The binder covers a largely helical face of a VWFA domain-containing protein, where small nonpolar side chains and an aspartate lie among many arginines, beside a loop bearing two tryptophans. The binder itself is a helical miniprotein of 66 residues. All structures and outcomes described here are computed predictions, and real binding may differ.

Target sequence: MATLRAKRAARLDARHLRYRRQEGAGAVLHCFVLDCSGSMLAGERLARAKGLLVALFDRAYRERADIALVCFGGGRAEVRRQPGAAHWWNERWVAPIGGGGGTPLSLGLASAATVLARAARRKPTHRRRLWLLTDGRTNERPEAPSSADEIVVVDFDEGAIRAGRCAQLAHAWDAQYVSAVALSDG

Starting binder: NDEEREFRTFRKALKLSGFSEKEIEEIAKEYDYEEANKLYHELSDGLSDEKREELVKYRMKVYSEQ

Predicted complex (target, then binder):
């Protein structure tokens, strides 16, 4: 037991130090903007978003990319992860934002724009990709964040009956649109 | 709960890394949640591309559960 733990810990330390000194290949920041509002609790949407995010964080680690996480809900936005390497996962980062108030998409995007603008000043040659994860339950029509080089809108609204707000936002922003189901399968 | 989900993922990573069921049970007794979380990427880095994708899909499924 102790011998195996010591062997694993020693191996981890050596590999971790070697990889920690290098920037990620491709020099990318993935800024995730997650809807943590009450509507995302319905139909296990937030649980699915958690599974998607843990997988995306794992892939960012493999790519040597940085991640950031902004959550919005309950009339506010919170930066849950400042830009950095995806070395570990803490599911409390995707905890719901309780309390009344609407789904403040514009606050979430403004917070992410601040994170991205700072990243652009620190590492101007890095690409910045913003991922918006939401069910689209909003009347807001915000502009696309200017500091994002690429935008992906991930739609958690599973209704079969229409094109929703997420598709409308993606079209207005000239952004990529994907359903949460398609992303889970890819 | 969070610890259970991480330990399930950790056990899967060990299995894919070639540890026997007996070894996995011994290791799981000696590691707490934080240690298992820190070892996940080392175990994943040692896997073939096919096994790494299997591990990521498993982790996604585990964390998607209520």
């Amino acid at each position: 037991m102790a011998t195996l733990r010591a062997k694993r810990a020693a191996r981890l330390d050596a590999r971790h130090l070697r990889y920690r000194r290098q920037e990620g290949a491709g020099a990318v920041l993935h800024c995730f903007v997650l809807d943590c509002s009450g509507s995302m609790l319905a139909g296990e949407r937030l649980a699915r978003a958690k599974g998607l995010l843990v997988a995306l964080f794992d892939r960012a680690y493999r790519e040597r990319a940085d991640i950031a996480l902004v959550c919005f809900g309950g009339g506010r936005a919170e930066v849950r992860r400042q830009p950095g390497a995806a070395h570990w996962w803490n599911e409390r980062w995707v905890a719901p934002i309780g309390g009344g108030g609407g789904t403040p998409l514009s606050l979430g995007l403004a917070s992410a724009a601040t994170v991205l603008a700072r990243a652009a000043r620190r590492k101007p040659t890095h690409r910045r990709r913003l991922w918006l994860l939401t069910d689209g339950r909003t009347n807001e029509r915000p502009e696309a964040p200017s500091s994002a080089d690429e935008i992906v809108v991930v739609d958690f609204d599973e209704g079969a009956i229409r094109a929703g707000r997420c598709a409308q936002l993606a079209h207005a922003w000239d952004a990529q649109y994907v359903s949460a189901v398609a992303l889970s399968d890819g | 709960n969070d610890e259970e989900r991480e330990f399930r993922t950790f056990r899967k990573a060990l299995k894919l890394s070639g540890f026997s069921e007996k070894e996995i049970e011994e290791i799981a007794k000696e590691y707490d949640y934080e240690e298992a979380n820190k070892l996940y990427h080392e175990l994943s880095d040692g896997l073939s591309d096919e096994k790494r994708e299997e591990l990521v899909k498993y982790r996604m499924k585990v964390y998607s559960e209520q």

Substitutions are always in the binder, and target residues are marked as such. Each mutant is made from, and compared with, the reference: the best design so far, initially the starting binder.

## Mutant 1

Q: Tyr40 hydrogen-bonds to target Asp58, and Met60 rests on target Gly51, Leu52, Ala55 and Ser184. How would predicted binding shift with tyrosine 40 to asparagine and methionine 60 to leucine?

A: It is expected to weaken greatly, and no reliable bound pose emerges. Asparagine may be too short to reach the aspartate, or branched leucine may fit the shallow patch less well than flexible methionine.

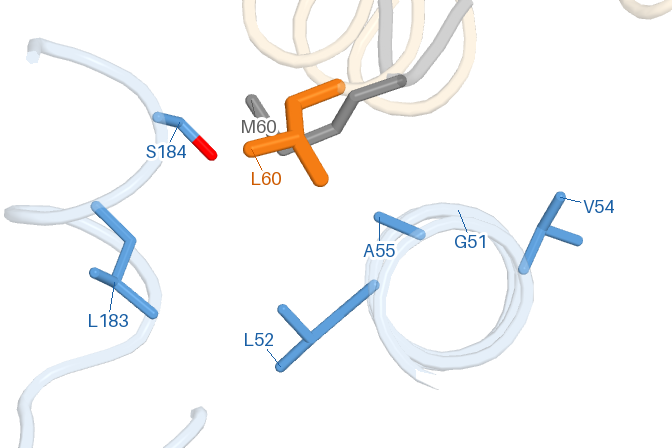
Methionine 60 to leucine near target Gly51, Leu52, Ala55 and Ser184, with the old side chain gray, the new one orange and target residues blue. The close-ups each come from a single predicted structure, whose polar contacts are dashed; only those that persist from model to model count as bonds in the text.

## Mutant 2

Q: His41 touches target Asp58, Tyr61 and His87 and hydrogen-bonds to the target Ala86 backbone. Tyr63 lies against target Lys50, Val54, Trp89 and Glu91. Would one anticipate weaker predicted binding from histidine 41 to tyrosine with tyrosine 63 to aspartate?

A: Yes, predicted binding is much weaker, and the binder's placement becomes uncertain. Plausibly, aspartate gives up aromatic packing while bringing negative charge near target Glu91.

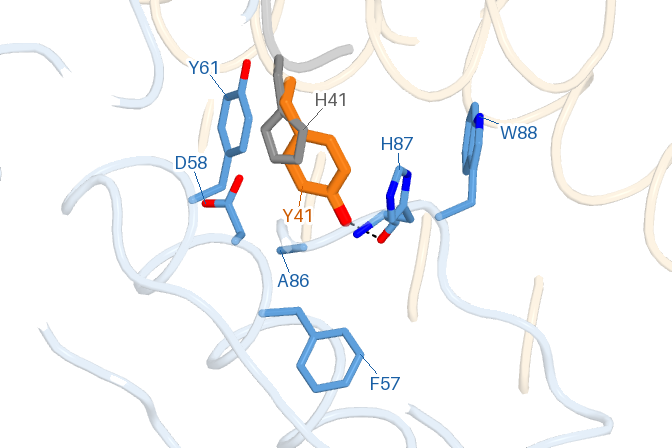
Histidine 41 to tyrosine among target Asp58, Tyr61, His87 and Trp88.

## Mutant 3

Q: Glu26 has no lasting target contact, while Asp45 hydrogen-bonds to target Tyr61. Is modelled binding diminished by glutamate 26 to arginine with aspartate 45 to leucine?

A: Yes, predicted binding is diminished. Arg26 stays clear of the target, Leu45 meets target Tyr19 and Tyr61, and the pose shifts. Accommodating leucine may displace the binder, or the added positive charge may suit this arginine-rich face poorly.

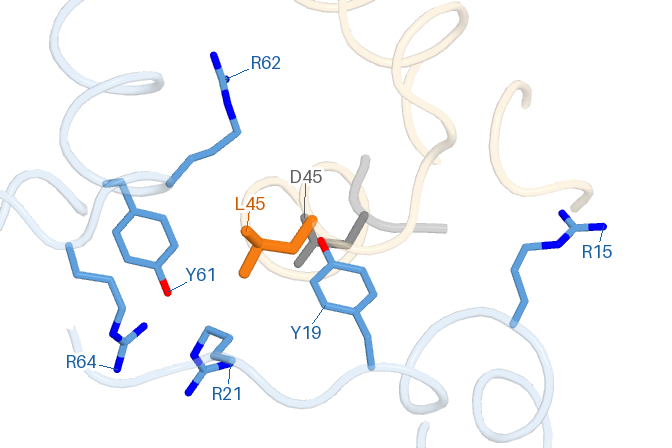
Aspartate 45 to leucine beside target Tyr19 and Tyr61.

## Mutant 4

Q: Tyr40 bonds to target Asp58, and Val56 sits on target Ala55. Would tyrosine 40 to methionine with valine 56 to tyrosine be expected to give a stronger or a weaker candidate?

A: Far weaker, the prediction suggests, with no dependable pose. Methionine lacks the hydroxyl that bonds to the aspartate, and a ring at position 56 may crowd the target helix.

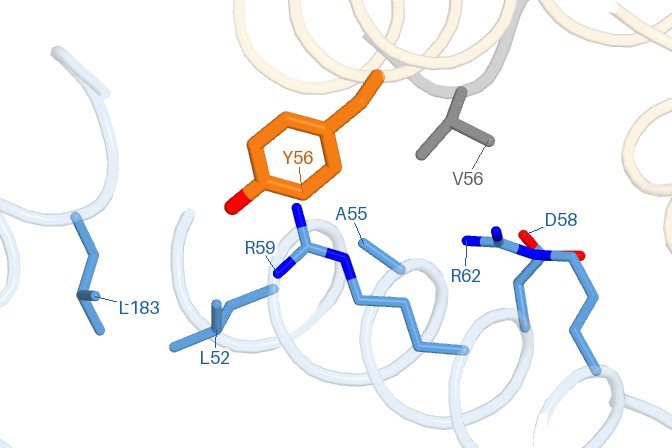
Valine 56 to tyrosine facing target Ala55, Asp58 and Arg59.

## Mutant 5

Q: His41 sits between target Tyr61 and His87, while Ser44 has no regular target partner. Is it true that histidine 41 to tyrosine with serine 44 to leucine would leave computed binding unaffected?

A: No, predicted binding rises, and this mutant becomes the reference. Tyr41 hydrogen-bonds to target Asp58 and lies against target Tyr61, His87 and Trp88. Leu44 grazes target Asp58, Tyr61 and Arg62. Elsewhere, binder Phe19 and Glu23 engage target Arg11, and binder Asp45 pairs with target Arg64. The larger side chains may fill the interface better, though neither can be credited alone.

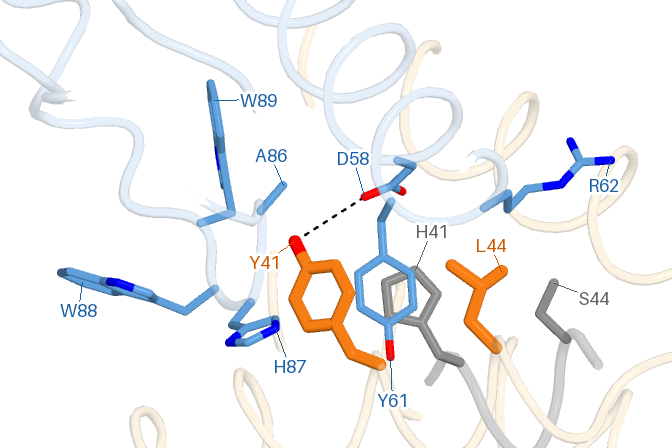
Histidine 41 to tyrosine and serine 44 to leucine near target Asp58, Tyr61, Arg62 and Trp88.

## Mutant 6

Q: Glu30 touches target Met1 and forms a salt bridge with target Arg5, while the terminal Gln66 leans on target Glu44. Is the effect of glutamate 30 to phenylalanine with glutamine 66 to arginine on predicted affinity positive, negative, or null?

A: Negative, as modelled. Phe30 still touches target Arg5, Arg66 only brushes target Glu44, and binder Glu23 loses target Arg11. The forfeited salt bridges are a likely cost.

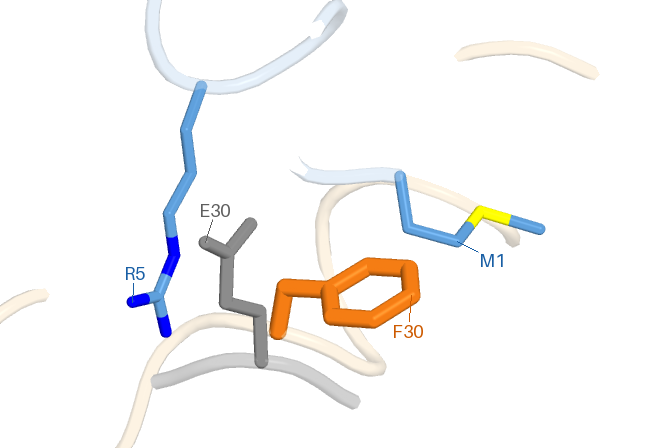
Glutamate 30 to phenylalanine beside target Met1 and Arg5.

## Mutant 7

Q: In the binder's first helix, Arg5 pairs with target Glu91 near the like-charged target Lys50, and Glu6 skims target Trp89. How would modelled binding shift with arginine 5 to lysine and glutamate 6 to leucine?

A: It is expected to weaken. Lys5 keeps the repulsion without the salt bridge, Leu6 finds no partner, and binder Tyr63 loses target Lys50 and Glu91. Arginine's longer reach may help secure this edge.

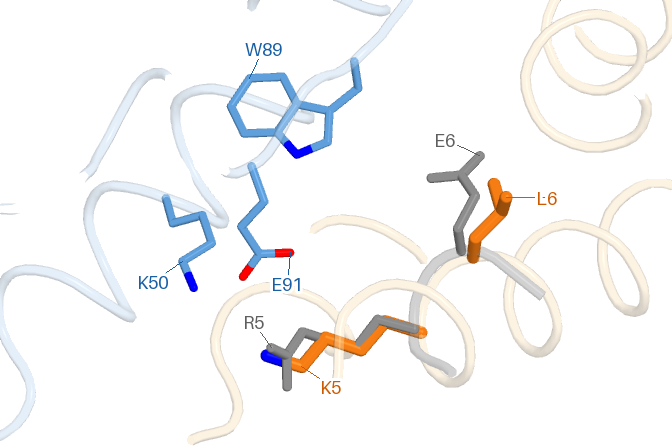
Arginine 5 to lysine and glutamate 6 to leucine near target Lys50, Trp89 and Glu91.

## Mutant 8

Q: Glu30 pairs with target Arg5, and Tyr40 with target Asp58. Would one anticipate poorer computed binding from glutamate 30 to asparagine with tyrosine 40 to methionine?

A: Yes, far poorer binding is predicted, without a trustworthy pose. Neutral asparagine cannot form the salt bridge, and the similar result for mutant 4 also casts suspicion on Met40.

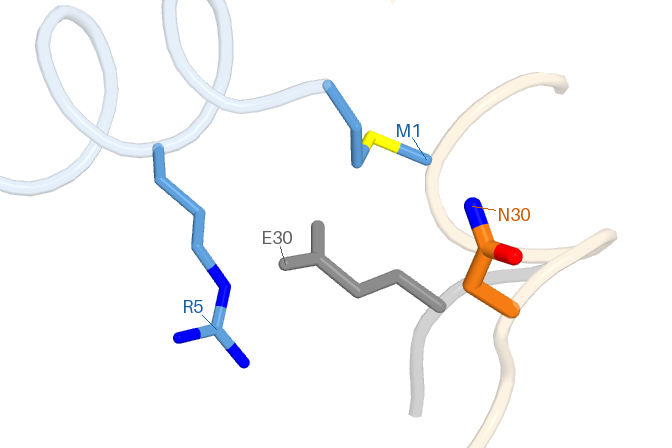
Glutamate 30 to asparagine, overlaid on the reference pose, beside target Met1 and Arg5.

## Mutant 9

Q: Binder Arg5 pairs with target Glu91, while Asp45 bonds to target Tyr61 and Arg64. Is predicted binding diminished by arginine 5 to glutamine with aspartate 45 to tyrosine?

A: Yes, computed binding falls sharply. Gln5 hydrogen-bonds to target Lys50, and Tyr45 lies against target Tyr19 and Tyr61, bonding to the former's backbone. These gains apparently cannot repay the lost salt bridges. Binder Tyr63 also parts from target Glu91, and binder Gln66 from target Glu44.

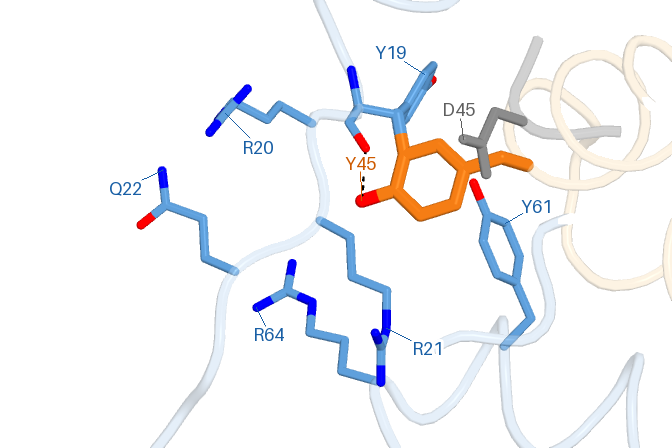
Aspartate 45 to tyrosine among target Tyr19, Tyr61 and Arg64.

## Mutant 10

Q: Asp2 pairs with target Arg92 but presses against the like-charged target Glu91. Val56 contacts target Ala55, Asp58 and Arg59. Would aspartate 2 to serine with valine 56 to isoleucine be expected to give a stronger or a weaker candidate?

A: Stronger, by prediction, and both substitutions carry forward. Ser2 still touches target Glu91, and Ile56 keeps valine's partners. Relief of repulsion may outweigh the lost salt bridge, and isoleucine's extra carbon may tighten the packing.

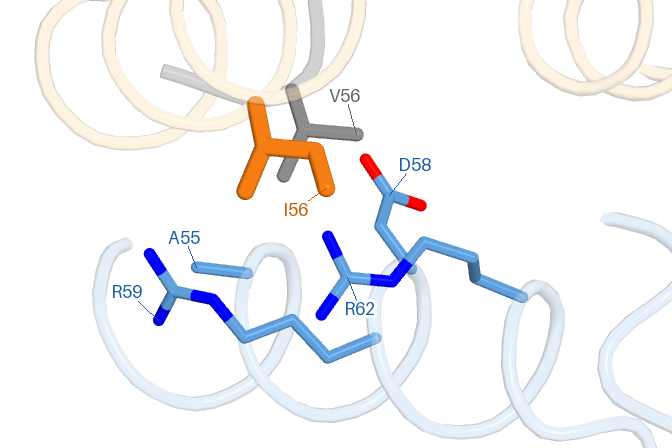
Valine 56 to isoleucine facing target Ala55, Asp58 and Arg59.

## Mutant 11

Q: Glu6 lightly touches target Trp89, and Arg52 lies against target Arg62 despite their like charges. Is it true that glutamate 6 to aspartate with arginine 52 to isoleucine would leave modelled binding unaffected?

A: No, predicted binding drops steeply. Both positions keep their neighbours, but the pose shifts, and although new contacts form, binder Asn37 and Tyr41 lose their hydrogen bonds to target Trp89 and Asp58 respectively. An apparently repulsive arginine may still help seat the binder.

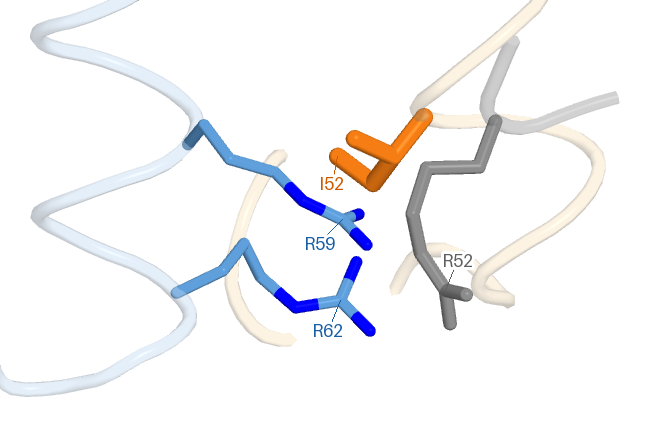
Arginine 52 to isoleucine beside target Arg59 and Arg62.

## Mutant 12

Q: Asn37 hydrogen-bonds to the target Trp89 backbone, and Tyr41 to target Asp58 amid the target's aromatic rings. Is the effect of asparagine 37 to glutamine with tyrosine 41 to histidine on predicted affinity positive, negative, or null?

A: Roughly null, as computed, so the reference stays. Gln37 keeps the backbone bond and adds packing against target Trp88 and Trp89, while His41 bonds to the backbone of target Ala86 and His87. Either ring may serve at position 41, or glutamine may offset a loss there.

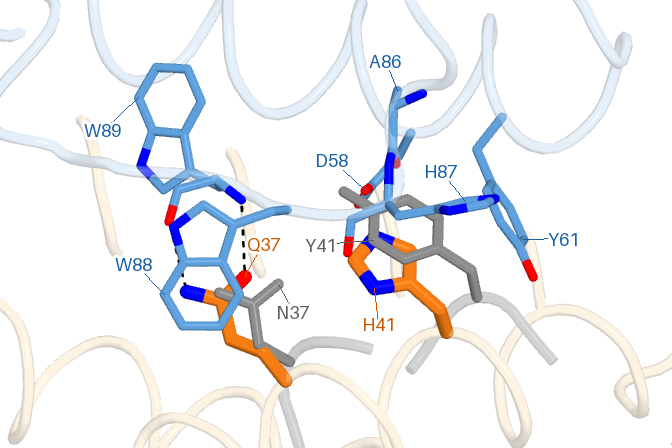
Tyrosine 41 to histidine and asparagine 37 to glutamine near target Tyr61, His87, Trp88 and Trp89.

## Mutant 13

Q: Glu6 grazes target Trp89, while Asp45 touches target Tyr61 and pairs with target Arg64. How would computed binding shift with glutamate 6 to methionine and aspartate 45 to isoleucine?

A: It is predicted to strengthen, making this the reference. Met6 remains marginal, while Ile45 nestles against target Tyr19 and Tyr61. Binder Glu34 and Lys38 reach target Trp88 and binder Glu35 pairs with target Arg5, though Tyr41 loses its bond to target Asp58. Isoleucine's nonpolar surface may suit the two rings. Yet leucine meets them too in mutant 3, so shape or the other substitutions probably matter.

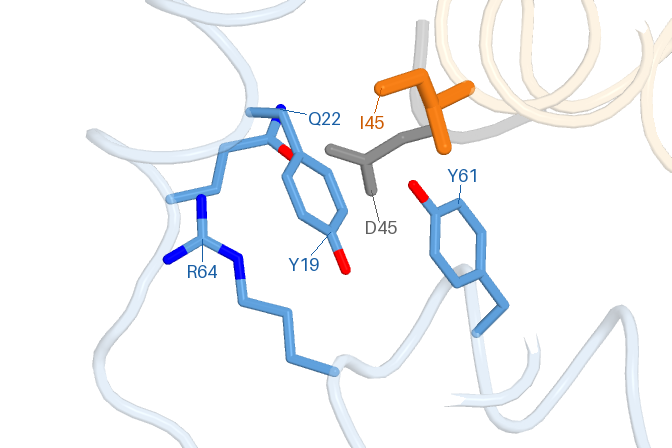
Aspartate 45 to isoleucine among target Tyr19, Tyr61 and Arg64.

## Mutant 14

Q: Glu42 has no persistent target contact, and Glu53 forms a salt bridge with target Arg59. Would one anticipate weaker modelled binding from glutamate 42 to isoleucine with glutamate 53 to tryptophan?

A: Yes, binding is predicted to be much weaker. Ile42 reaches target Leu17 and Trp53 meets target Gly186, but contacts elsewhere with target Arg5, Arg11 and Trp88 lapse. Shedding a salt bridge and two negative charges probably hurts against so basic a surface.

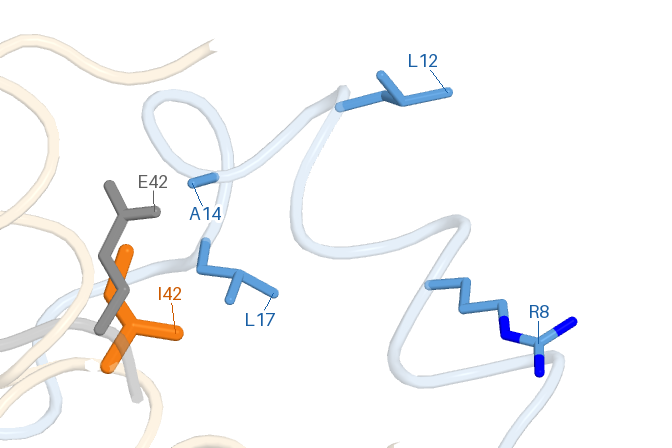
Glutamate 42 to isoleucine near target Leu12, Ala14 and Leu17.

## Mutant 15

Q: Ser2 touches target Glu91, and Glu42 lacks a steady target partner. Is predicted binding diminished by serine 2 to asparagine with glutamate 42 to isoleucine?

A: Yes, modelled binding is diminished. Asn2 keeps serine's contact and Ile42 finds target Ala10 and Ala14, but binder Glu30 and Glu35 lose bonds to target Arg5. Both Ile42 mutants disturb contacts there, hinting that Glu42 helps indirectly.

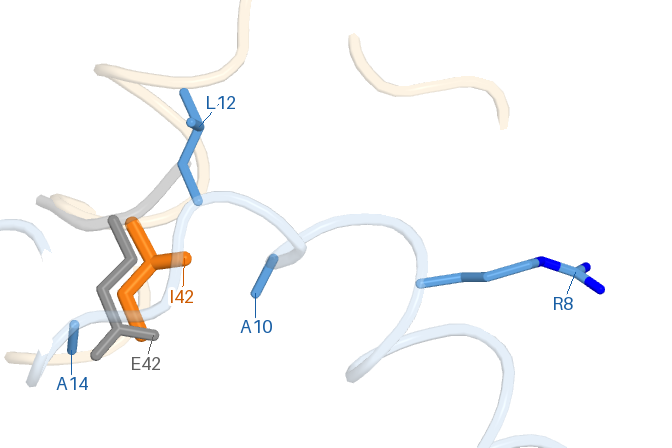
Glutamate 42 to isoleucine near target Ala10, Leu12 and Ala14.

## Mutant 16

Q: Tyr40 hydrogen-bonds to target Asp58, and Asp49 pairs with target Arg62. Would tyrosine 40 to phenylalanine with aspartate 49 to serine be expected to give a stronger or a weaker candidate?

A: Far weaker, by prediction, and no convincing pose remains. Phenylalanine retains the ring, which suggests that the hydroxyl matters, although the lost salt bridge could also be responsible.

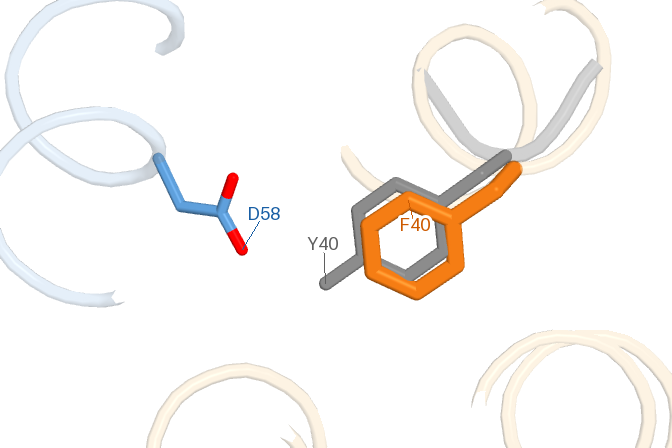
Tyrosine 40 to phenylalanine, overlaid on the reference pose, beside target Asp58.

## Mutant 17

Q: Tyr31, in a binder loop, brushes target Arg5 and Arg8, and Leu39 just reaches target Leu12. Is it true that tyrosine 31 to lysine with leucine 39 to phenylalanine would leave computed binding unaffected?

A: Yes, predicted binding is essentially unaffected, and the reference stays. Neither new side chain holds a target contact, suggesting that both positions are peripheral. Binder Asn37 gains a bond to the target His87 backbone, perhaps offsetting losses at target Arg5 and Trp88.

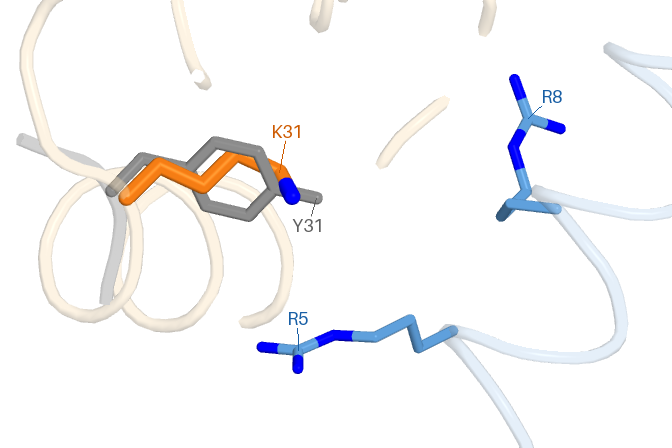
Tyrosine 31 to lysine near target Arg5 and Arg8.

## What this target wants

The best design is mutant 13, predicted to bind far better than the start. It carries aspartate 2 to serine, glutamate 6 to methionine, histidine 41 to tyrosine, serine 44 to leucine, aspartate 45 to isoleucine and valine 56 to isoleucine.

Final binder: NSEERMFRTFRKALKLSGFSEKEIEEIAKEYDYEEANKLYYELLIGLSDEKREELIKYRMKVYSEQ

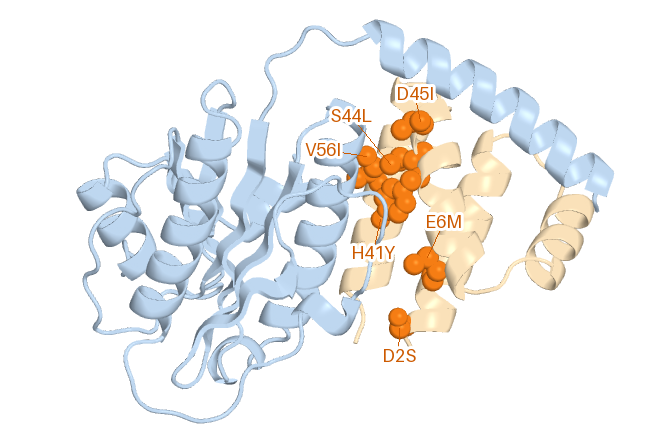
The final complex, with the target pale blue, the binder pale orange and side chains that differ from the start as orange spheres.

The predictions favor an interface carried by the binder's third and fourth helices, though paired substitutions leave each position's role an inference. At the center, binder Tyr40 and Arg59 give target Asp58 a hydrogen bond and a salt bridge. Around them, the favored binder side chains are aliphatic at 44, 45 and 56, methionine at 60 and tyrosine at 63. Toward the target's tryptophan loop, an amide suits position 37, and tyrosine or histidine suits 41.

At the rim, the predictions favor acids at binder positions 30 and 35 for target Arg5, at 49 for target Arg62 and at 53 for target Arg59. Near target Glu91, they favor arginine at 5 and a small neutral serine at 2.

They most consistently disfavor replacing Tyr40, since every mutant that does so loses a reliable pose. They also argue against aspartate at 63, bulky rings at 45, 53 or 56, and isoleucine in place of Glu42 or Arg52.